Biochemist: A phenylalanine on a helix stands out among the residues of this site. Our target is a PTS EIIA type-4 domain-containing protein from Dubosiella newyorkensis.

Target sequence: MIGMIITGHAHFGTGMKSALTLLAGELNAIEAIDFEEGCTKTLLEAKIDEKCTKLLEVCDGVLIFCDLLGGTPFQCAALYARGRKDVKVLAGTNLGMLSEANLTRQFIADLDELAKSIETIGKDSVLYFQSKTEGN

Starting nanobody: QVQLVESGGGLVQAGGSLRLSCAASGFTDLIQAWAWFRRAPGKEREFVAAILVASSYTFYTDSVKGRFTISRDHAKNTVSLQMNSLRPEDTAVYYCATAVAYNPYFYWGQGTRVTVSA

Modelled complex:
Amino acid sequence: MIGMIITGHAHFGTGMKSALTLLAGELNAIEAIDFEEGCTKTLLEAKIDEKCTKLLEVCDGVLIFCDLLGGTPFQCAALYARGRKDVKVLAGTNLGMLSEANLTRQFIADLDELAKSIETIGKDSVLYFQSKTEGN
Amino acid sequence: QVQLVESGGGLVQAGGSLRLSCAASGFTDLIQAWAWFRRAPGKEREFVAAILVASSYTFYTDSVKGRFTISRDHAKNTVSLQMNSLRPEDTAVYYCATAVAYNPYFYWGQGTRVTVSA
Repeated sequence: MIGMIITGHAHFGTGMKSALTLLAGELNAIEAIDFEEGCTKTLLEAKIDEKCTKLLEVCDGVLIFCDLLGGTPFQCAALYARGRKDVKVLAGTNLGMLSEANLTRQFIADLDELAKSIETIGKDSVLYFQSKTEGN
Repeated sequence: QVQLVESGGGLVQAGGSLRLSCAASGFTDLIQAWAWFRRAPGKEREFVAAILVASSYTFYTDSVKGRFTISRDHAKNTVSLQMNSLRPEDTAVYYCATAVAYNPYFYWGQGTRVTVSA
């Protein structure tokens, strides 16, 4: 099984985990890390290492979901994952990505295949709704 | 509660085709994913294919990529597995499974036997 870490500014991590819990029920091997005011890069890096290390005791890999591409959580996660085969990083996280990843990790053990699939799913889950039935 | 019933298994010669079907009943509006697994004689159950309901994204184990196609019919609450270019190694009992919202456990069908003769 692939473990998940959700991290971002303020309560992005815990807030998104809360929404995912409502949708999926009980969650296993999913951790949240909040980058709050007063948190340093060094402390955030230590939290990422702690959560990844614990997850890897029972998981074959870890997928880290960051809020903003290029933000501090992403920079810390990317540095941590650099040169590793067992940790990969996604940015621009939405709830659709998390929901589909939680389902998909039950079938797919390949970390790179999972990450690439969820990147595509995440892009496809963004929609500008336009109702044509109202004009017809 | 979701109940699953597989059909379409049988005996086929190598190189042939079969189409499996799985019909769901009960609280089918909560289904989030459909999957096929198989168990060959003397082996453990293995993943074959899956389709996600929301995204329609599909996944396949490497040994069946390009030969098997999973598809879903929302109106009929069914999933199908089109199996082409069958090989003797595809001989197994095939199980339908669903992931359901608010439930961490899969629901499983009883299985349908596929035998591919040389």

Structural biologist: The structures and all effects on binding here are computed predictions, not laboratory measurements. Numbering runs sequentially along each chain, without an antibody scheme. Each mutant is built on the incumbent, the best binder so far.

Biochemist: How does A33L, S55G, Y102F and P104V, a set spanning all three CDR loops, look for binding?

Structural biologist: The starting binder has no reliable placement on the target, so the old contacts are unknown. The set looks poor: predicted binding deteriorates. The mutant cannot be placed either, leaving the loss unexplained.

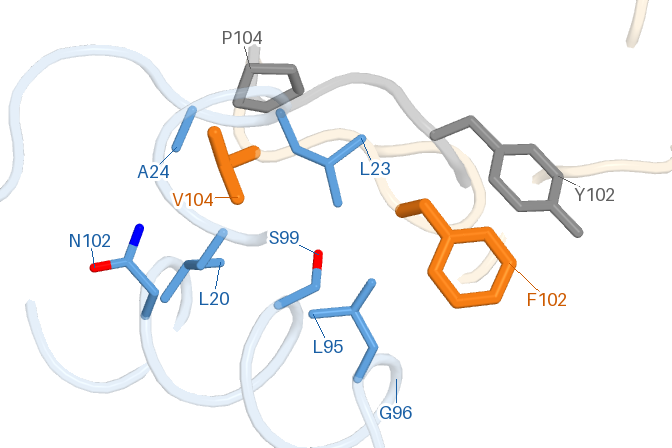
Y102F and P104V, old binder overlaid on the new pose, with old side chains gray, new ones orange and target residues, including Leu23, Ala24 and Ser99, blue. Here and below, any dashes link polar atoms that lie close in one sampled model; only those that persist from model to model count as bonds in the text.

Biochemist: Rank Q32R, in CDR1, against the incumbent.

Structural biologist: Binder Gln32 has no assignable partner. The incumbent is predicted to bind more strongly. The edit adds positive charge, but I cannot say where it lands.

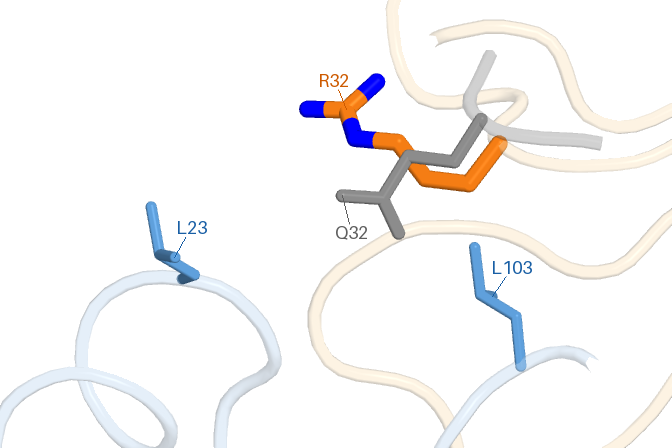
Q32R with target Leu23 and Leu103.

Biochemist: How does D29S, also in CDR1, fare?

Structural biologist: What binder Asp29 touches is unknown too. The mutant is predicted to fare worse. It sheds a negative charge, but offers no trustworthy interface to interpret.

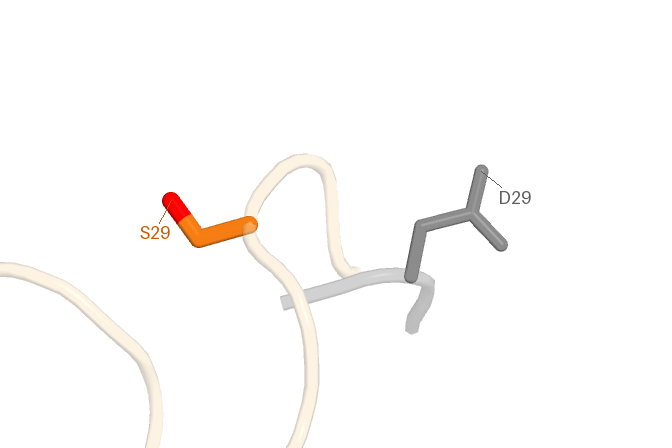
D29S, old binder overlaid on the new pose, with no target residue close enough to draw.

Biochemist: Will F59N in CDR2 and F106N in CDR3 let the binder engage more strongly?

Structural biologist: Neither phenylalanine can be located against the target. No, predicted engagement is weaker. Docking stays uncertain, so blaming the lost aromatic surface is only a guess.

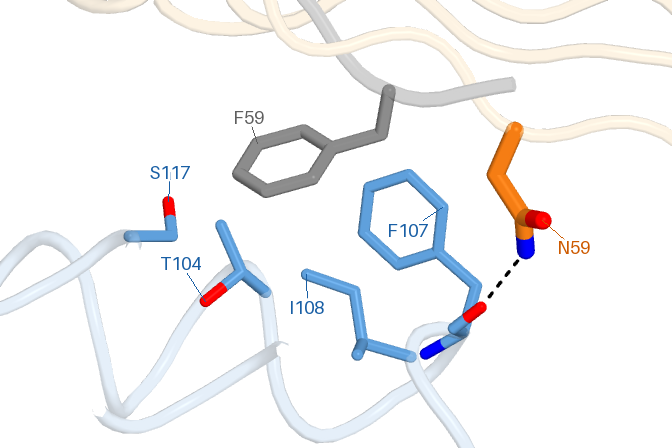
F59N with target Thr104, Phe107, Ile108 and Ser117.

Biochemist: If the binder carries L52Q and Y57D in CDR2, plus Y102R and N103F in CDR3, does binding strengthen?

Structural biologist: The old contacts are again undefined. No, it is expected to weaken, and no dependable pose shows why. The starting design remains the incumbent.

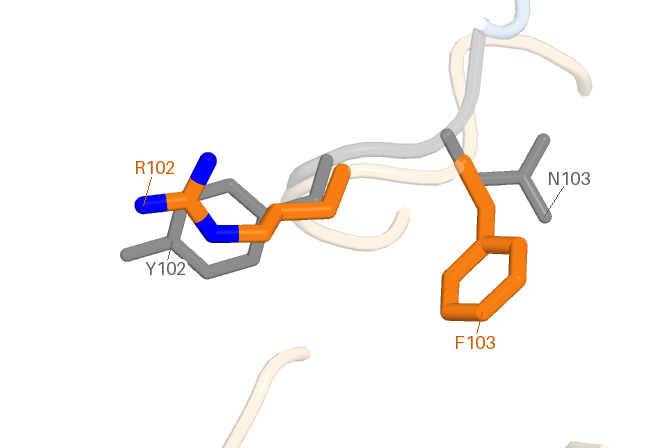
Y102R and N103F, old binder overlaid on the new pose, with no target residue in drawing range.

Biochemist: Suppose I'm considering ordering A101L, in CDR3. Better or worse?

Structural biologist: Binder Ala101 has no known partner. Predicted binding is far better, and this becomes the incumbent. The binder now takes a definite position, with its Leu101 against target Leu23. The longer side chain probably supplies a hydrophobic anchor that alanine is too short to provide.

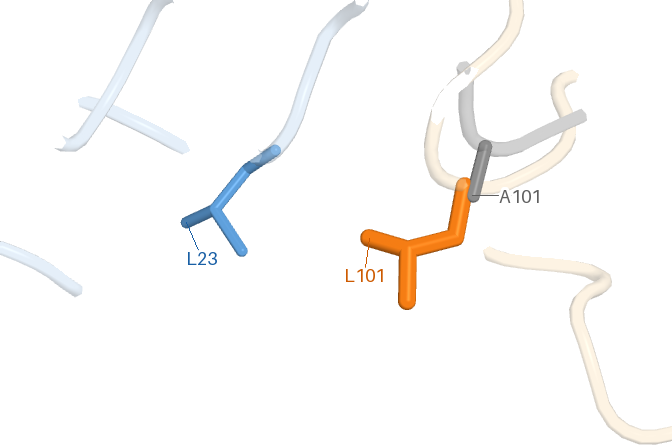
A101L with target Leu23.

Biochemist: How does A35D with Y102E look?

Structural biologist: Ala35 in CDR1 rests against target Phe107. Tyr102 in CDR3 lies on target Leu22 and Leu23, with a backbone-to-backbone hydrogen bond to the latter. Very poor: predicted binding falls sharply, and the defined pose is lost. Both edits put carboxylates beside hydrophobic groups, where shedding water is probably costly, though either could be responsible.

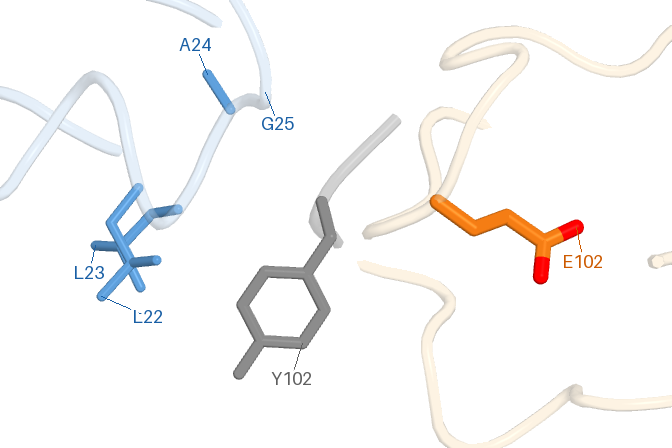
Y102E, overlaid on the earlier design's pose, with target Leu22, Leu23, Ala24 and Gly25.

Biochemist: Which ranks higher, the incumbent or A99K with N103I, both in CDR3?

Structural biologist: Binder Ala99 only grazes target Leu103, and binder Asn103 just brushes target Ala24. The mutant appears stronger in the prediction, so both edits are kept. Its Lys99 lies against target Leu103 and hydrogen-bonds to the backbone of target Ala24, which its Ile103 still only skims. Lysine's reach plausibly helps, but neither edit is isolated.

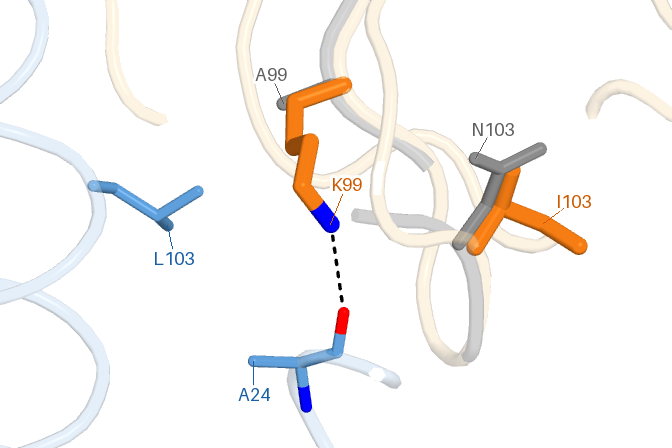
A99K and N103I with target Ala24 and Leu103.

Biochemist: How does Q32R fare on this incumbent?

Structural biologist: Binder Gln32 now leans on target Leu103. Modelled binding is about equal, so the edit is not kept. Arginine preserves that contact, presumably through its hydrocarbon stem. Elsewhere, binder Tyr57 gains contact with target Ser117 and loses a hydrogen bond to target Asp124.

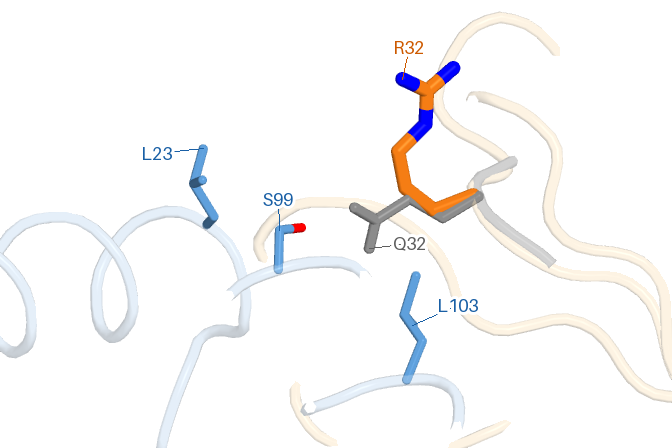
Q32R with target Leu23, Ser99 and Leu103.

Biochemist: Will S56G, in CDR2, tighten engagement?

Structural biologist: Binder Ser56 makes no consistent target contact. No, predicted binding is about as strong, and serine stays. Glycine finds no partner either, which may explain the indifference.

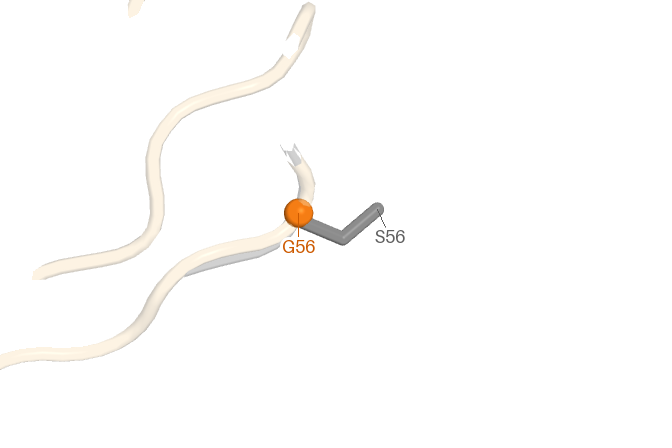
S56G, with no target residue near enough to draw.

Biochemist: With F59W and Y102R, does binding get stronger?

Structural biologist: Binder Phe59 covers target Thr104, Ile108 and Ser117, while binder Tyr102 sits on target Leu22 and Leu23. No, it is predicted to weaken. Tryptophan keeps its neighbours and adds target Glu113; arginine keeps the backbone bond to target Leu23 but loses the packing against both leucines. That loss may be the cost, although tryptophan's bulk could contribute.

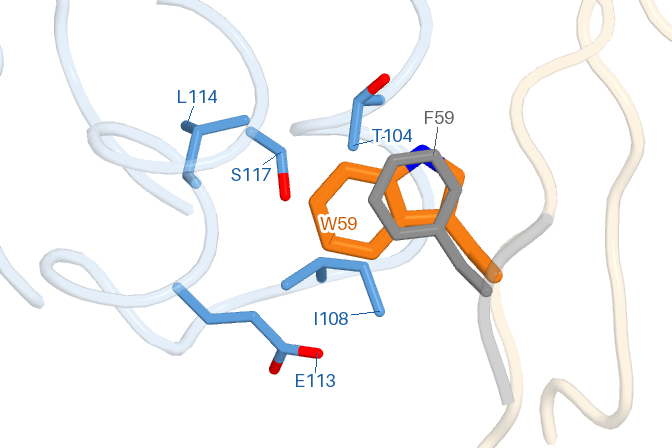
F59W with target Thr104, Ile108, Glu113 and Ser117.

Biochemist: How does P104M, in CDR3, look?

Structural biologist: Binder Pro104 nestles against the target loop at Gly25 and Glu26. Poor: computed binding deteriorates. Methionine retains only target Glu26. Proline's compact ring probably fits that loop better and may also stiffen CDR3.

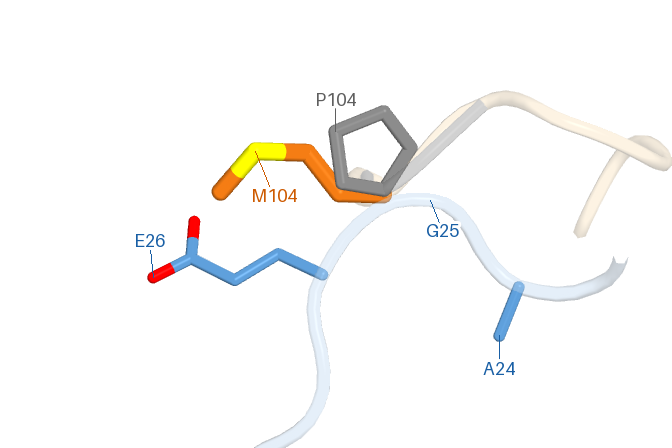
P104M with target Ala24, Gly25 and Glu26.

Biochemist: Rank the combination of S55L, Y57I, F59Q and K99A against the incumbent.

Structural biologist: In CDR2, Ser55 hydrogen-bonds to target Glu100 and touches target Ile121; Tyr57 contacts target Thr120 and Ile121 and hydrogen-bonds to target Asp124. Binder Phe59 and Lys99 hold the contacts already described. The incumbent is predicted to bind far more strongly. The mutant has no credible pose, perhaps because two aromatic rings and several hydrogen-bonding groups vanish together.

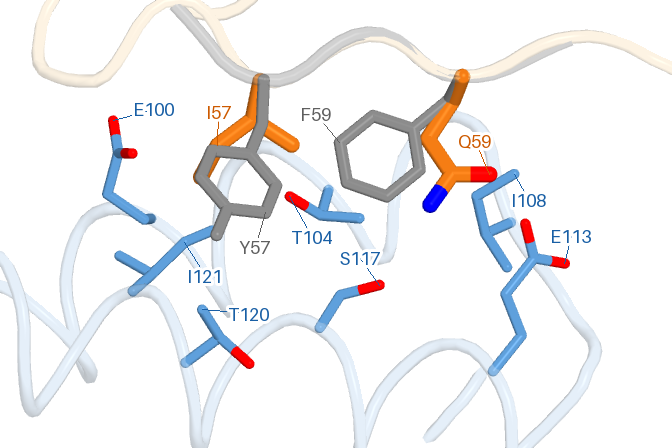
F59Q and Y57I, overlaid on the earlier design's pose, with target residues including Thr104, Ile108, Thr120 and Ile121.

Biochemist: How do D29F, L30E and Q32R in CDR1 fare together with Y105D in CDR3?

Structural biologist: Of these binder residues, only Gln32 has a steady partner, target Leu103. The mutant is predicted to fare better and becomes the incumbent. Its Arg32 keeps that contact, and the other three still lack one. Binder Ala33 now meets target Phe107, while binder Lys99 loses its bond to target Ala24 and binder Tyr102 its packing against target Leu23. These contacts do not clearly explain the gain, and no single edit earns the credit.

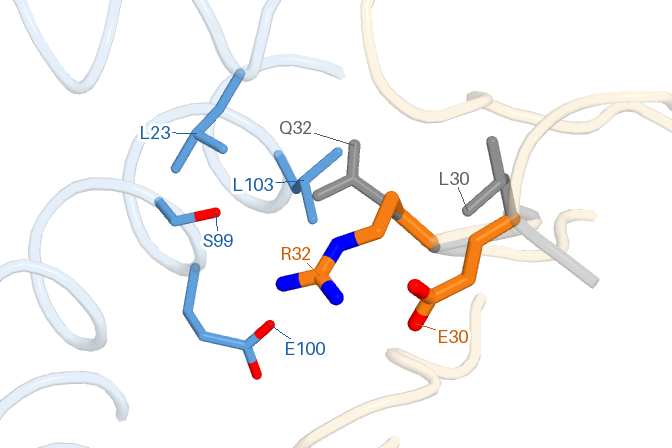
Q32R and L30E with target Leu23, Ser99, Glu100 and Leu103.

Biochemist: Will Y102H and F106Y let it engage more strongly?

Structural biologist: Binder Tyr102 rests on target Leu22, and binder Phe106 on target Gln106 and Phe107. No, less strongly, by prediction. Histidine keeps tyrosine's contacts and adds a hydrogen bond to target Leu22's backbone. However, binder Tyr106 only grazes target Leu103, Gln106 and Phe107, and binder Ala33 loses target Phe107. Looser packing around that ring may outweigh the new bond.

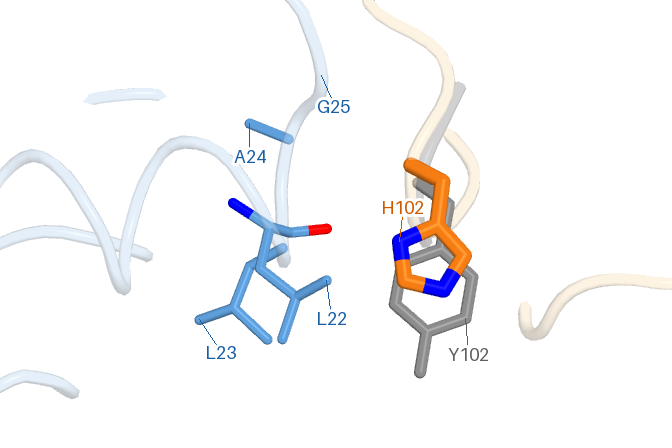
Y102H with target Leu22, Leu23, Ala24 and Gly25.

Biochemist: If it carries R32Q, S56G, L101E and I103S, does binding strengthen?

Structural biologist: Binder Arg32 contacts target Leu103, and binder Leu101 target Leu23. Binder Ile103 brushes target Ala24, while binder Ser56 has no steady partner. No, predicted binding weakens greatly. The mutant's Glu101 scarcely reaches target Leu23, although its Tyr102 regains packing there. Its Ser103 skims target Ala24 and Gly25, and contacts at the other two positions are unchanged. Replacing the leucine anchor with a charge is the likeliest cause, given A101L, but is not isolated here.

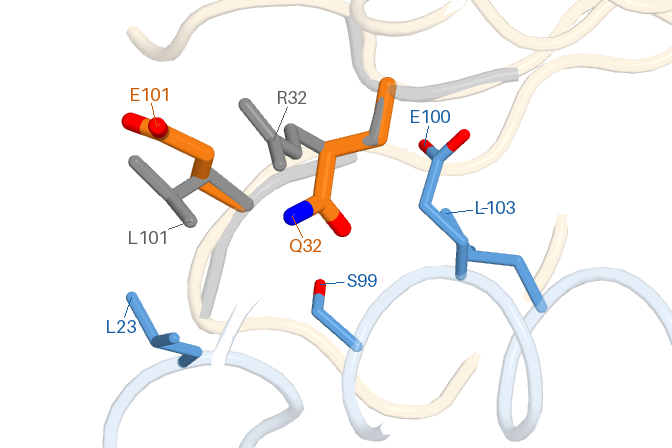
R32Q and L101E with target Leu23, Ser99, Glu100 and Leu103.

Biochemist: Which design is best overall?

Structural biologist: The one carrying D29F, L30E, Q32R, A99K, A101L, N103I and Y105D. It is predicted to bind far better than the start, with a confidently modelled interface.

Its sequence: QVQLVESGGGLVQAGGSLRLSCAASGFTFEIRAWAWFRRAPGKEREFVAAILVASSYTFYTDSVKGRFTISRDHAKNTVSLQMNSLRPEDTAVYYCATKVLYIPDFYWGQGTRVTVSA

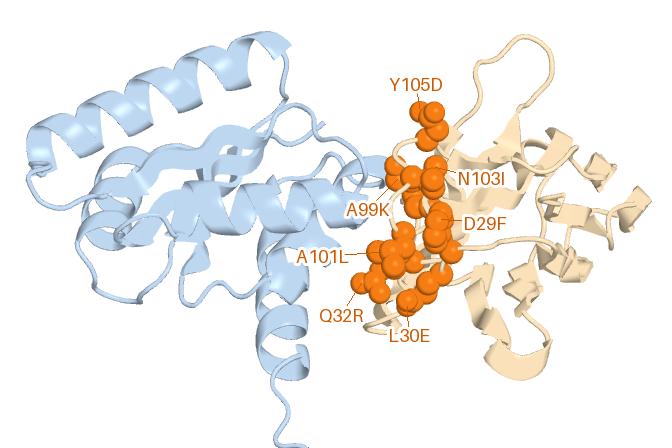
The whole final complex, target pale blue and binder pale orange, with side chains that differ from the start as orange spheres.

Biochemist: So what does this target want from a binder?

Structural biologist: The predictions favor hydrophobic cover on two patches. At target Leu22 and Leu23, they favor binder Leu101, the only edit that helps alone, beside Tyr102, with Pro104 against the adjoining target loop. Around target Phe107, the best binder places small Ala33, Ala35 and Ala50 alongside aromatic Phe106 and framework Phe37 and Phe47.

Its long Arg32 and Lys99 side chains meet target Leu103. In CDR2, Leu52 and the hydrogen-bonding Ser55 meet target Glu100, while aromatic Tyr57 and Phe59 cover target Ile121 and Ile108, respectively.

The predictions argue against acidic residues at binder positions 35, 101 and 102, against replacing its Pro104, and against stripping CDR2 of its rings and hydrogen bonds, though most of those warnings come from combined edits. They favor preserving close packing over trading it for an extra hydrogen bond.